Target, a bacterial YheU family protein: MDSIEIPVERMDRDTLNRVIEEFVSREGTDYGEIDYTLQEKVTQVRQQLESGLAVLIFDRETSTCNILPKN

Starting binder, a nanobody (VHH): QVQLVESGGGPVEAGGSLRLSCAASGRGVGDASLAWFRQAPGKEREFLSVLPLIIEYISIADSVKGRFTMSRDPAKITVYLQMNGLKPEDTAVYYCAAILIRLGVSLLDYRNYDDWGQGTQVTVSS

Folding the sequences together gives this model.
Amino acid sequence: MDSIEIPVERMDRDTLNRVIEEFVSREGTDYGEIDYTLQEKVTQVRQQLESGLAVLIFDRETSTCNILPKN
Amino acid sequence: QVQLVESGGGPVEAGGSLRLSCAASGRGVGDASLAWFRQAPGKEREFLSVLPLIIEYISIADSVKGRFTMSRDPAKITVYLQMNGLKPEDTAVYYCAAILIRLGVSLLDYRNYDDWGQGTQVTVSS
């Protein structure tokens, strides 16, 4: 796979927030105990990206961007 | 809601060069990736080049690699397509297009683009 990890710490903050909001809005993920608000889900994803538990990946072949879990 | 205006098209002799410009404006322009496409009569719109919003990696179609180069004015939301070694088969309407950043969507596919300019005609004579 011809992919580049995008360093989220270098992204414009508002752009990153909008990307995360769109990601969260399309994901039907249950967090088990409680339905989280949009802002709570956004905060959780941002923290995962900042900690390296998730990564923002750009595929150079397809010019497609995704958020993926880091193994 | 991104507004796009192409310019720089026109007639040119084979082997010549043209530089196309696309001025982008409007609400949402700061969140958009910008791309060049072209459409020859009777054909689908063909991807040429894209500058993704979130990474400085320009994708360019194999069919024009080495002859066409995309660039951006860092001070403005203006992108350029430098076209060298022009051939009669490059005759087409050239479009600038914008897509708001979205995950899981290919920037190479014209069907994913939200906003389009009116196009500028490039005509390459023998």
């Amino acid at each position: 796979m011809d992919s580049i990890e995008i360093p989220v710490e270098r992204m414009d903050r508002d752009t990153l927030n909008r990307v995360i909001e769109e990601f969260v809005s399309r994901e039907g993920t249950d967090y088990g105990e409680i339905d989280y608000t949009l802002q709570e889900k956004v905060t959780q994803v941002r923290q995962q990206l900042e900690s390296g538990l998730a990564v923002l990946i750009f595929d150079r072949e397809t010019s497609t961007c995704n958020i993926l879990p880091k193994n | 809601q991104v507004q796009l205006v192409e310019s720089g098209g026109g007639p040119v002799e084979a082997g010549g060069s043209l530089r196309l410009s696309c001025a982008a404006s409007g609400r949402g322009v700061g969140d958009a990736s910008l791309a060049w496409f072209r459409q020859a009569p009777g054909k689908e719109r063909e991807f040429l080049s894209v500058l993704p919003l979130i990474i400085e990696y320009i994708s360019i179609a194999d069919s024009v690699k080495g002859r066409f180069t995309m660039s951006r004015d860092p001070a403005k939301i203006t992108v350029y397509l430098q076209m060298n070694g022009l051939k009669p088969e490059d005759t087409a309407v050239y479009y600038c297009a914008a897509i708001l950043i979205r995950l899981g969507v290919s920037l190479l596919d014209y069907r994913n683009y939200d906003d389009w300019g009116q196009g500028t005609q490039v005509t390459v004579s023998s």

The site combines target helices bearing Arg18, Val19, Glu22 and Phe23, strands bearing Ile4, Phe58 and Ser63 to Ile67, and loop residues such as Met11 and Asp12. The nanobody meets it with its CDR1, CDR2 and CDR3 loops. Numbering is sequential along each chain, with no antibody scheme.

Nothing here has been measured: structures and binding outcomes alike are predictions. Each variant is compared with the parent sequence, the best design so far.

## Position 108

What does L108A do in CDR3? Predicted affinity is about unchanged, and the parent stays. Leucine rests against the target's Thr62 and Ser63, while alanine only grazes Ser63. Small contacts shift elsewhere, and the leucine's bulk seems dispensable.

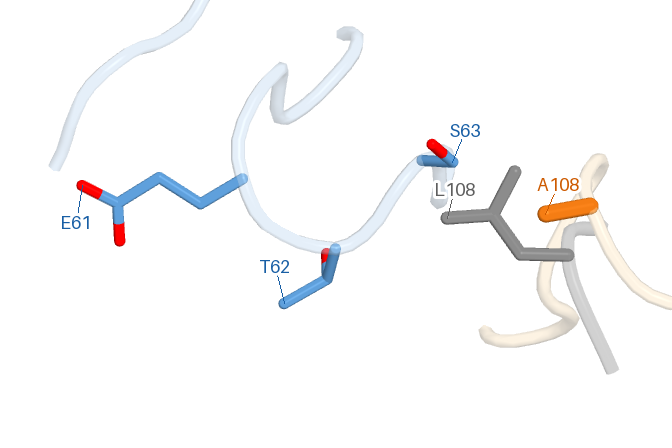
L108A beside target Glu61, Thr62 and Ser63, with the old side chain gray, the new one orange and target residues blue. Throughout, dashed lines are the polar contacts of just the one model drawn; some don't hold up in repeat predictions, and the text doesn't count them.

## Position 112

How does N112D, also in CDR3, fare? It is predicted to bind more tightly and becomes the parent. Neither side chain holds a steady contact with the target, so any effect is probably indirect. Binder Asp31 gains a hydrogen bond to the backbone of target Asp12, and binder Ile54 reaches target Pro7 and Arg10, while binder Ser106 loses its bond to target Thr62.

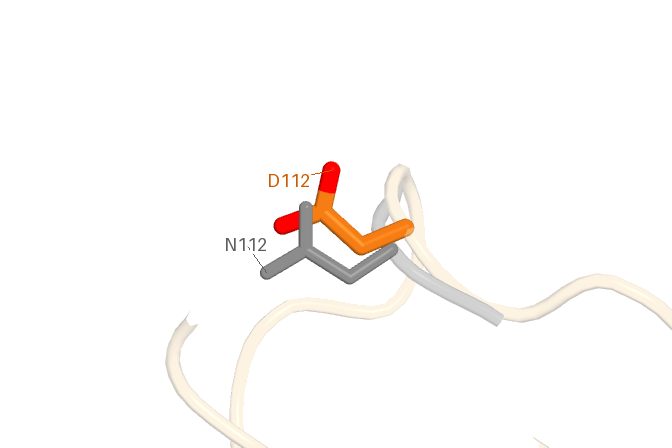
N112D, with the old binder laid onto the new pose and no target residue close enough to draw.

## Position 106

What follows from S106P in CDR3? It ranks far lower and is dropped. Serine only brushes target Thr62, Ser63 and Thr64, yet with proline no reliable binding arrangement emerges. Proline restricts the backbone and lacks an amide hydrogen, which may disrupt the neighbouring backbone bonds to the target's strand.

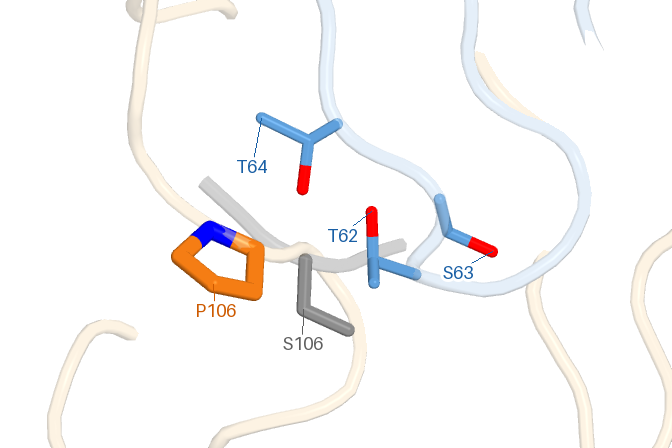
S106P beside target Thr62, Ser63 and Thr64.

## Position 28

What happens with G28Y in CDR1? Predicted affinity rises, and the mutation is carried forward. Glycine makes no lasting contact, whereas tyrosine lies against target Asp12 and Asp14 and hydrogen-bonds to Asp14. A broad ring carrying a hydrogen-bond donor appears to suit this acidic patch.

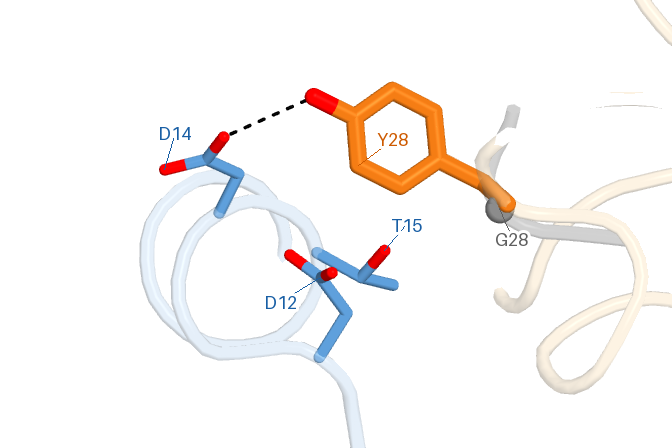
G28Y beside target Asp12, Asp14 and Thr15.

## Position 107

How does L107R in CDR3 compare? It is predicted to bind far more weakly, so leucine stays. Leucine packs against target Phe58 and forms a backbone-to-backbone hydrogen bond with Ser63; the arginine variant cannot be placed with confidence. A long, charged side chain probably fits this hydrophobic spot poorly.

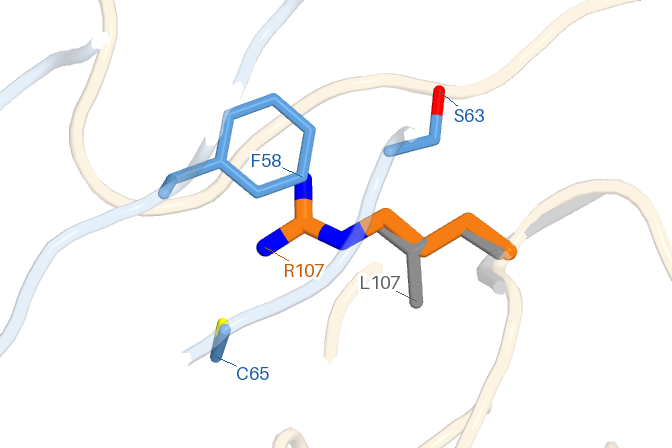
L107R laid onto the earlier design's pose, with target Phe58, Ser63 and Cys65.

## Positions 28, 57 and 100

What comes of Y28N + Y57W + L100E, a mutation in each CDR? The predicted effect is strongly negative, and none is kept. The nanobody sits differently on the target. Asn28 loses tyrosine's hold on target Asp12 and Asp14. Binder residue 57 leaves target Ile4, Phe58 and Arg60 for Phe23, Ala54 and Ile67 to Pro69. Binder Leu100 had grazed target Arg18, while Glu100 makes a backbone hydrogen bond with target Gln47. No single mutation can be assigned the loss.

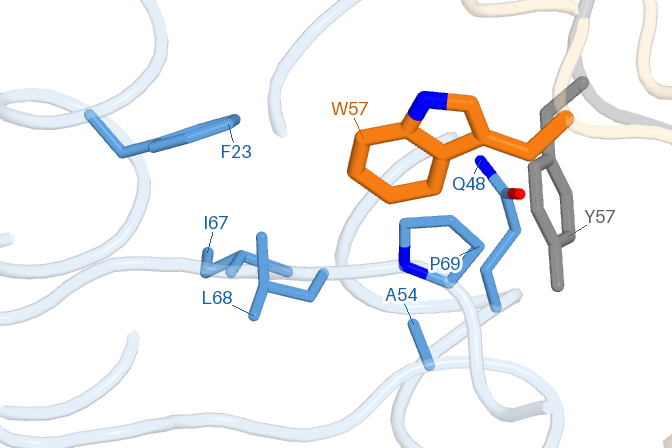
Y57W, with the old binder laid onto the new pose, beside target Phe23, Gln48, Ala54, Ile67, Leu68 and Pro69.

## Position 55

What is the effect of I55K in CDR2? Predicted affinity falls sharply, and the parent stands. Isoleucine nestles against target Ile4, Ile6 and Phe58, but lysine finds no steady partner. Binder Ile54 also loses target Pro7, Arg10 and Met11. A charge on this hydrophobic patch seems to dislodge the neighbouring residue too.

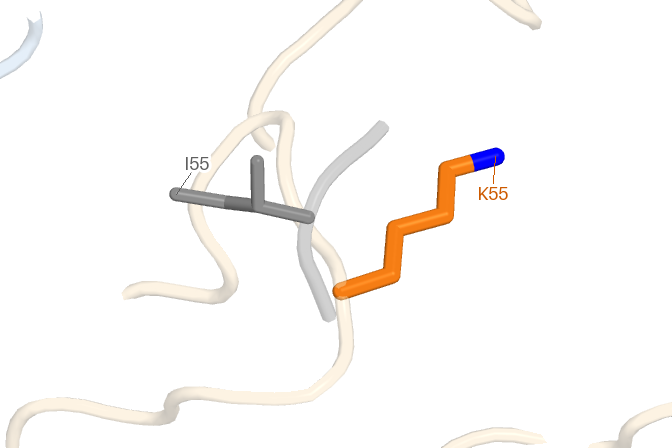
I55K, with the old binder laid onto the new pose and no target residue near enough to draw.

## Histidine at 57

What does Y57H change in CDR2? It ranks about level and is not adopted. Tyrosine packs against target Ile4, Phe58 and Arg60. The smaller histidine ring keeps Ile4 and Arg60, which suggests that reaching Phe58 from here is optional.

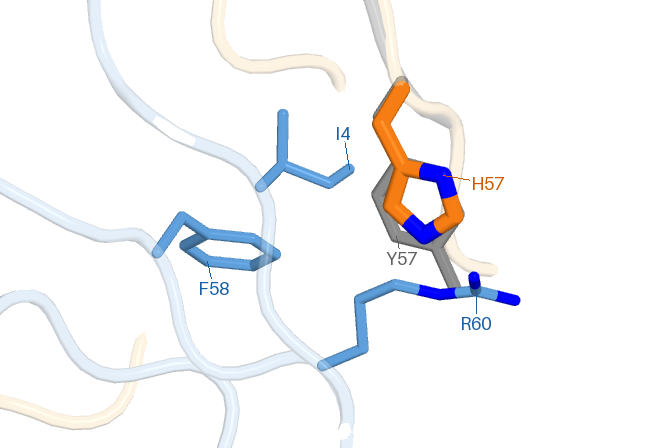
Y57H beside target Ile4, Phe58 and Arg60.

## Phenylalanine at 57

And Y57F? The predicted effect is again neutral, so tyrosine remains. Phenylalanine keeps the contacts with target Ile4, Phe58 and Arg60. With the histidine result, this suggests that a ring suffices and the hydroxyl adds little.

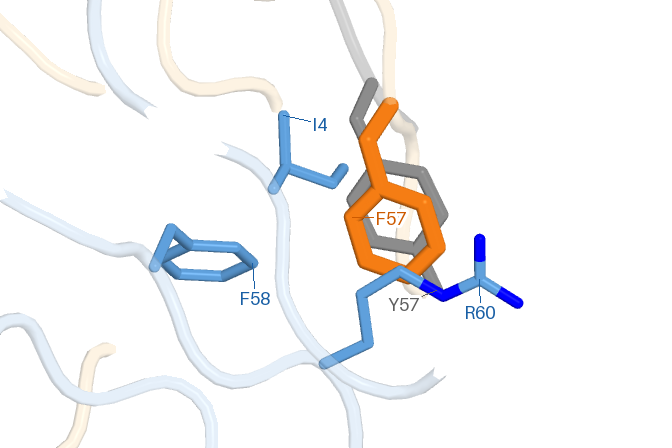
Y57F beside target Ile4, Phe58 and Arg60.

## Positions 54, 100 and 102

How does I54K + L100I + R102S, spanning CDR2 and CDR3, perform? It is predicted to improve binding, and all three mutations enter the parent. Lys54 gives up isoleucine's contacts with target Ile6 and Pro7, keeps Arg10 and Met11, and adds a hydrogen bond to the Arg10 backbone. Ile100, like leucine, barely reaches the target, skimming Thr15 and Arg18. Ser102 hydrogen-bonds to target Glu22, which arginine only brushed. The new bonds may help, but this variant cannot divide the credit.

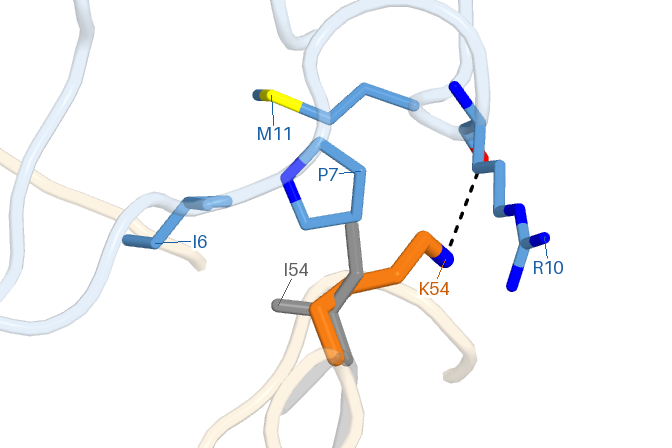
I54K beside target Ile6, Pro7, Arg10 and Met11.

## Position 103

What does L103G do in CDR3? It is predicted to impair binding severely and is discarded. Leucine sits among target Val19, Glu22, Phe23, Cys65, Asn66 and Ile67, with a backbone hydrogen bond to Glu22. With glycine, the complex has no dependable model. Removing the side chain probably empties a largely hydrophobic pocket between helix and strand, and may loosen the loop.

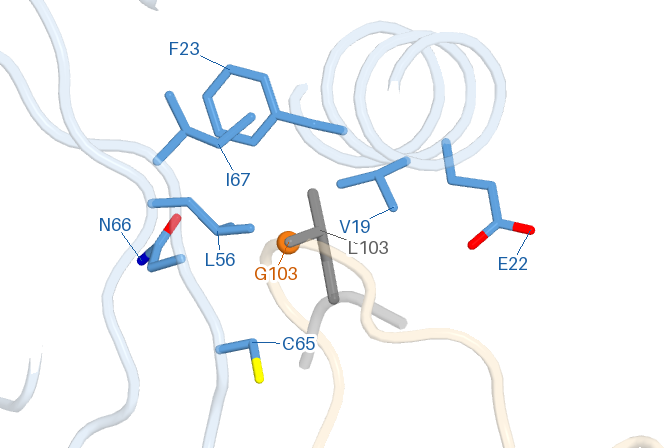
L103G among target Val19, Glu22, Phe23, Leu56, Cys65, Asn66 and Ile67.

## Position 105

What about V105A, further along CDR3? Predicted affinity holds steady, and valine is retained. Both residues only skim target Ser63 and Thr64, so there seems to be little packing to lose.

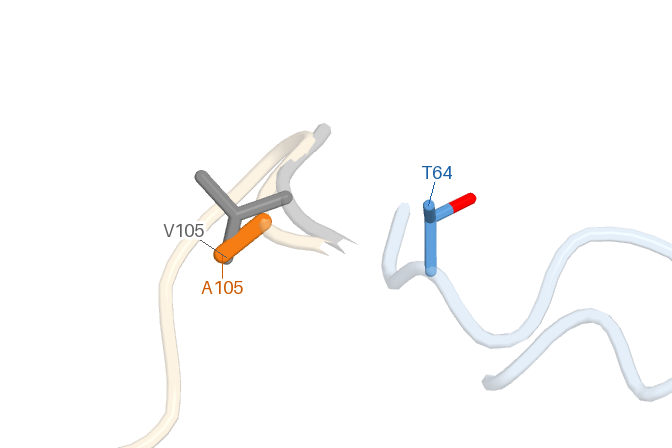
V105A beside target Thr64.

## Position 109

How does D109N in CDR3 rank? It comes out about even with the parent, which stays. Neither residue has a steady target contact, and the charge appears unimportant here.

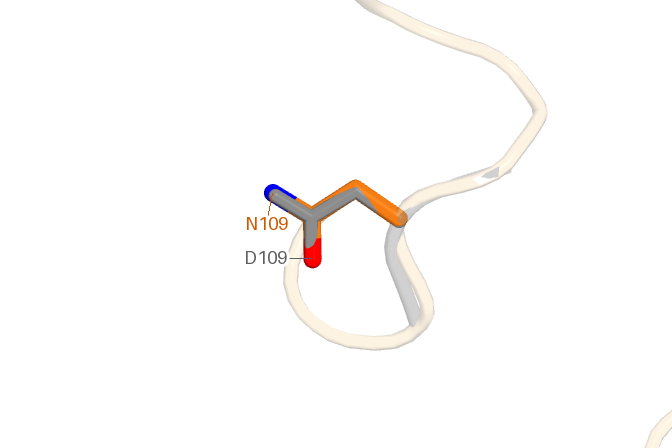
D109N, with no target residue close enough to draw.

## Position 102

What happens when S102R restores the original arginine? Predicted binding is much the same, and serine stays. The hydrogen bond to target Glu22 gives way to glancing contacts with Glu22 and Cys65, and binder Ile101 loses its backbone bond to target Arg18. The earlier gain therefore probably owes more to I54K, L100I or both than to R102S.

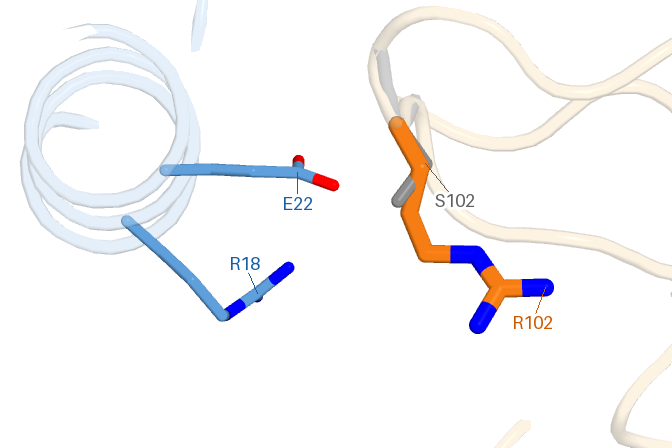
S102R beside target Arg18 and Glu22.

## Position 31

What results from D31N in CDR1? The variant is predicted to bind much more weakly and is set aside. Aspartate packs against target Met11 and Thr15 and hydrogen-bonds to Thr15 and the Asp12 backbone. Asparagine keeps only the Thr15 packing, and binder Lys54 also loses target Met11. The two side chains are similar in size, so the carboxylate, a stronger hydrogen-bond acceptor, is probably what matters.

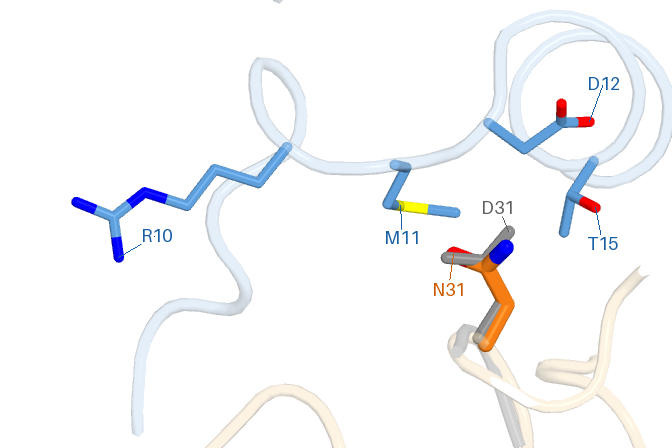
D31N beside target Arg10, Met11, Asp12 and Thr15.

## Positions 31, 100 and 105

How does D31Y + I100E + V105S fare across CDR1 and CDR3? It ranks far lower, and the parent is kept. No trustworthy arrangement is found, so the new contacts are unknown. Binder Asp31 had bonded to target Asp12 and Thr15, while Ile100 and Val105 made only light contact. Losing the carboxylate is a plausible cause given D31N, but the other mutations may contribute.

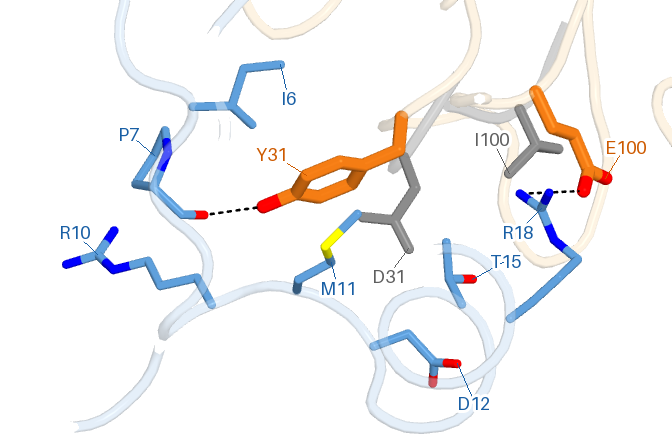
D31Y and I100E, with target Ile6, Pro7, Arg10, Met11, Asp12, Thr15 and Arg18.

## The resulting design

The best design carries G28Y + I54K + L100I + R102S + N112D. It ranks far higher than the start, and its interface is predicted with confidence.

Its sequence: QVQLVESGGGPVEAGGSLRLSCAASGRYVGDASLAWFRQAPGKEREFLSVLPLKIEYISIADSVKGRFTMSRDPAKITVYLQMNGLKPEDTAVYYCAAIIISLGVSLLDYRDYDDWGQGTQVTVSS

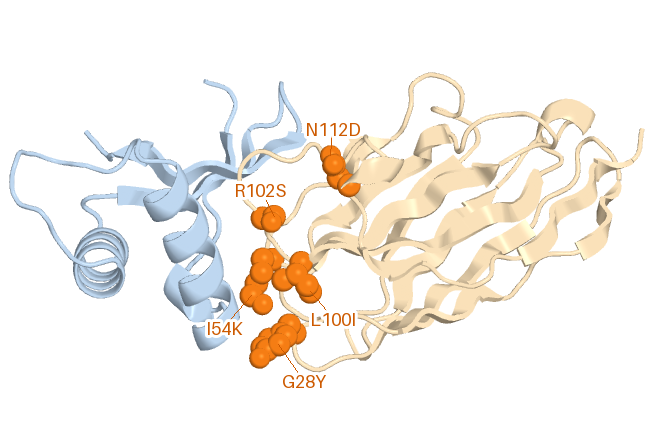
The whole final complex, with the target pale blue, the binder pale orange and side chains that differ from the start as orange spheres.

## What this target wants

The predictions favor a hydrophobic centre. Binder Leu103 fills the pocket around target Val19, Phe23 and Ile67, while binder Ile55 and Leu107 cover target Phe58 and its surroundings. Binder Gly104 and Leu107 also pair through their backbones with target Cys65 and Ser63. At binder position 57, tyrosine, phenylalanine and histidine serve about equally.

Around target Arg10 to Thr15, the predictions favor hydrogen bonding, with aspartate at binder position 31 and tyrosine at 28. Binder Arg27 adds a modelled salt bridge to target Asp14. Lys54 and Ile100 are favored only as part of a combination, and Asp112 is predicted to help without a steady contact of its own.

Binder positions 102, 105, 108 and 109 tolerate the single substitutions tried. The changes to avoid, on these predictions, are a positive charge at 55 or 107, glycine at 103, proline at 106 and loss of the carboxylate at 31.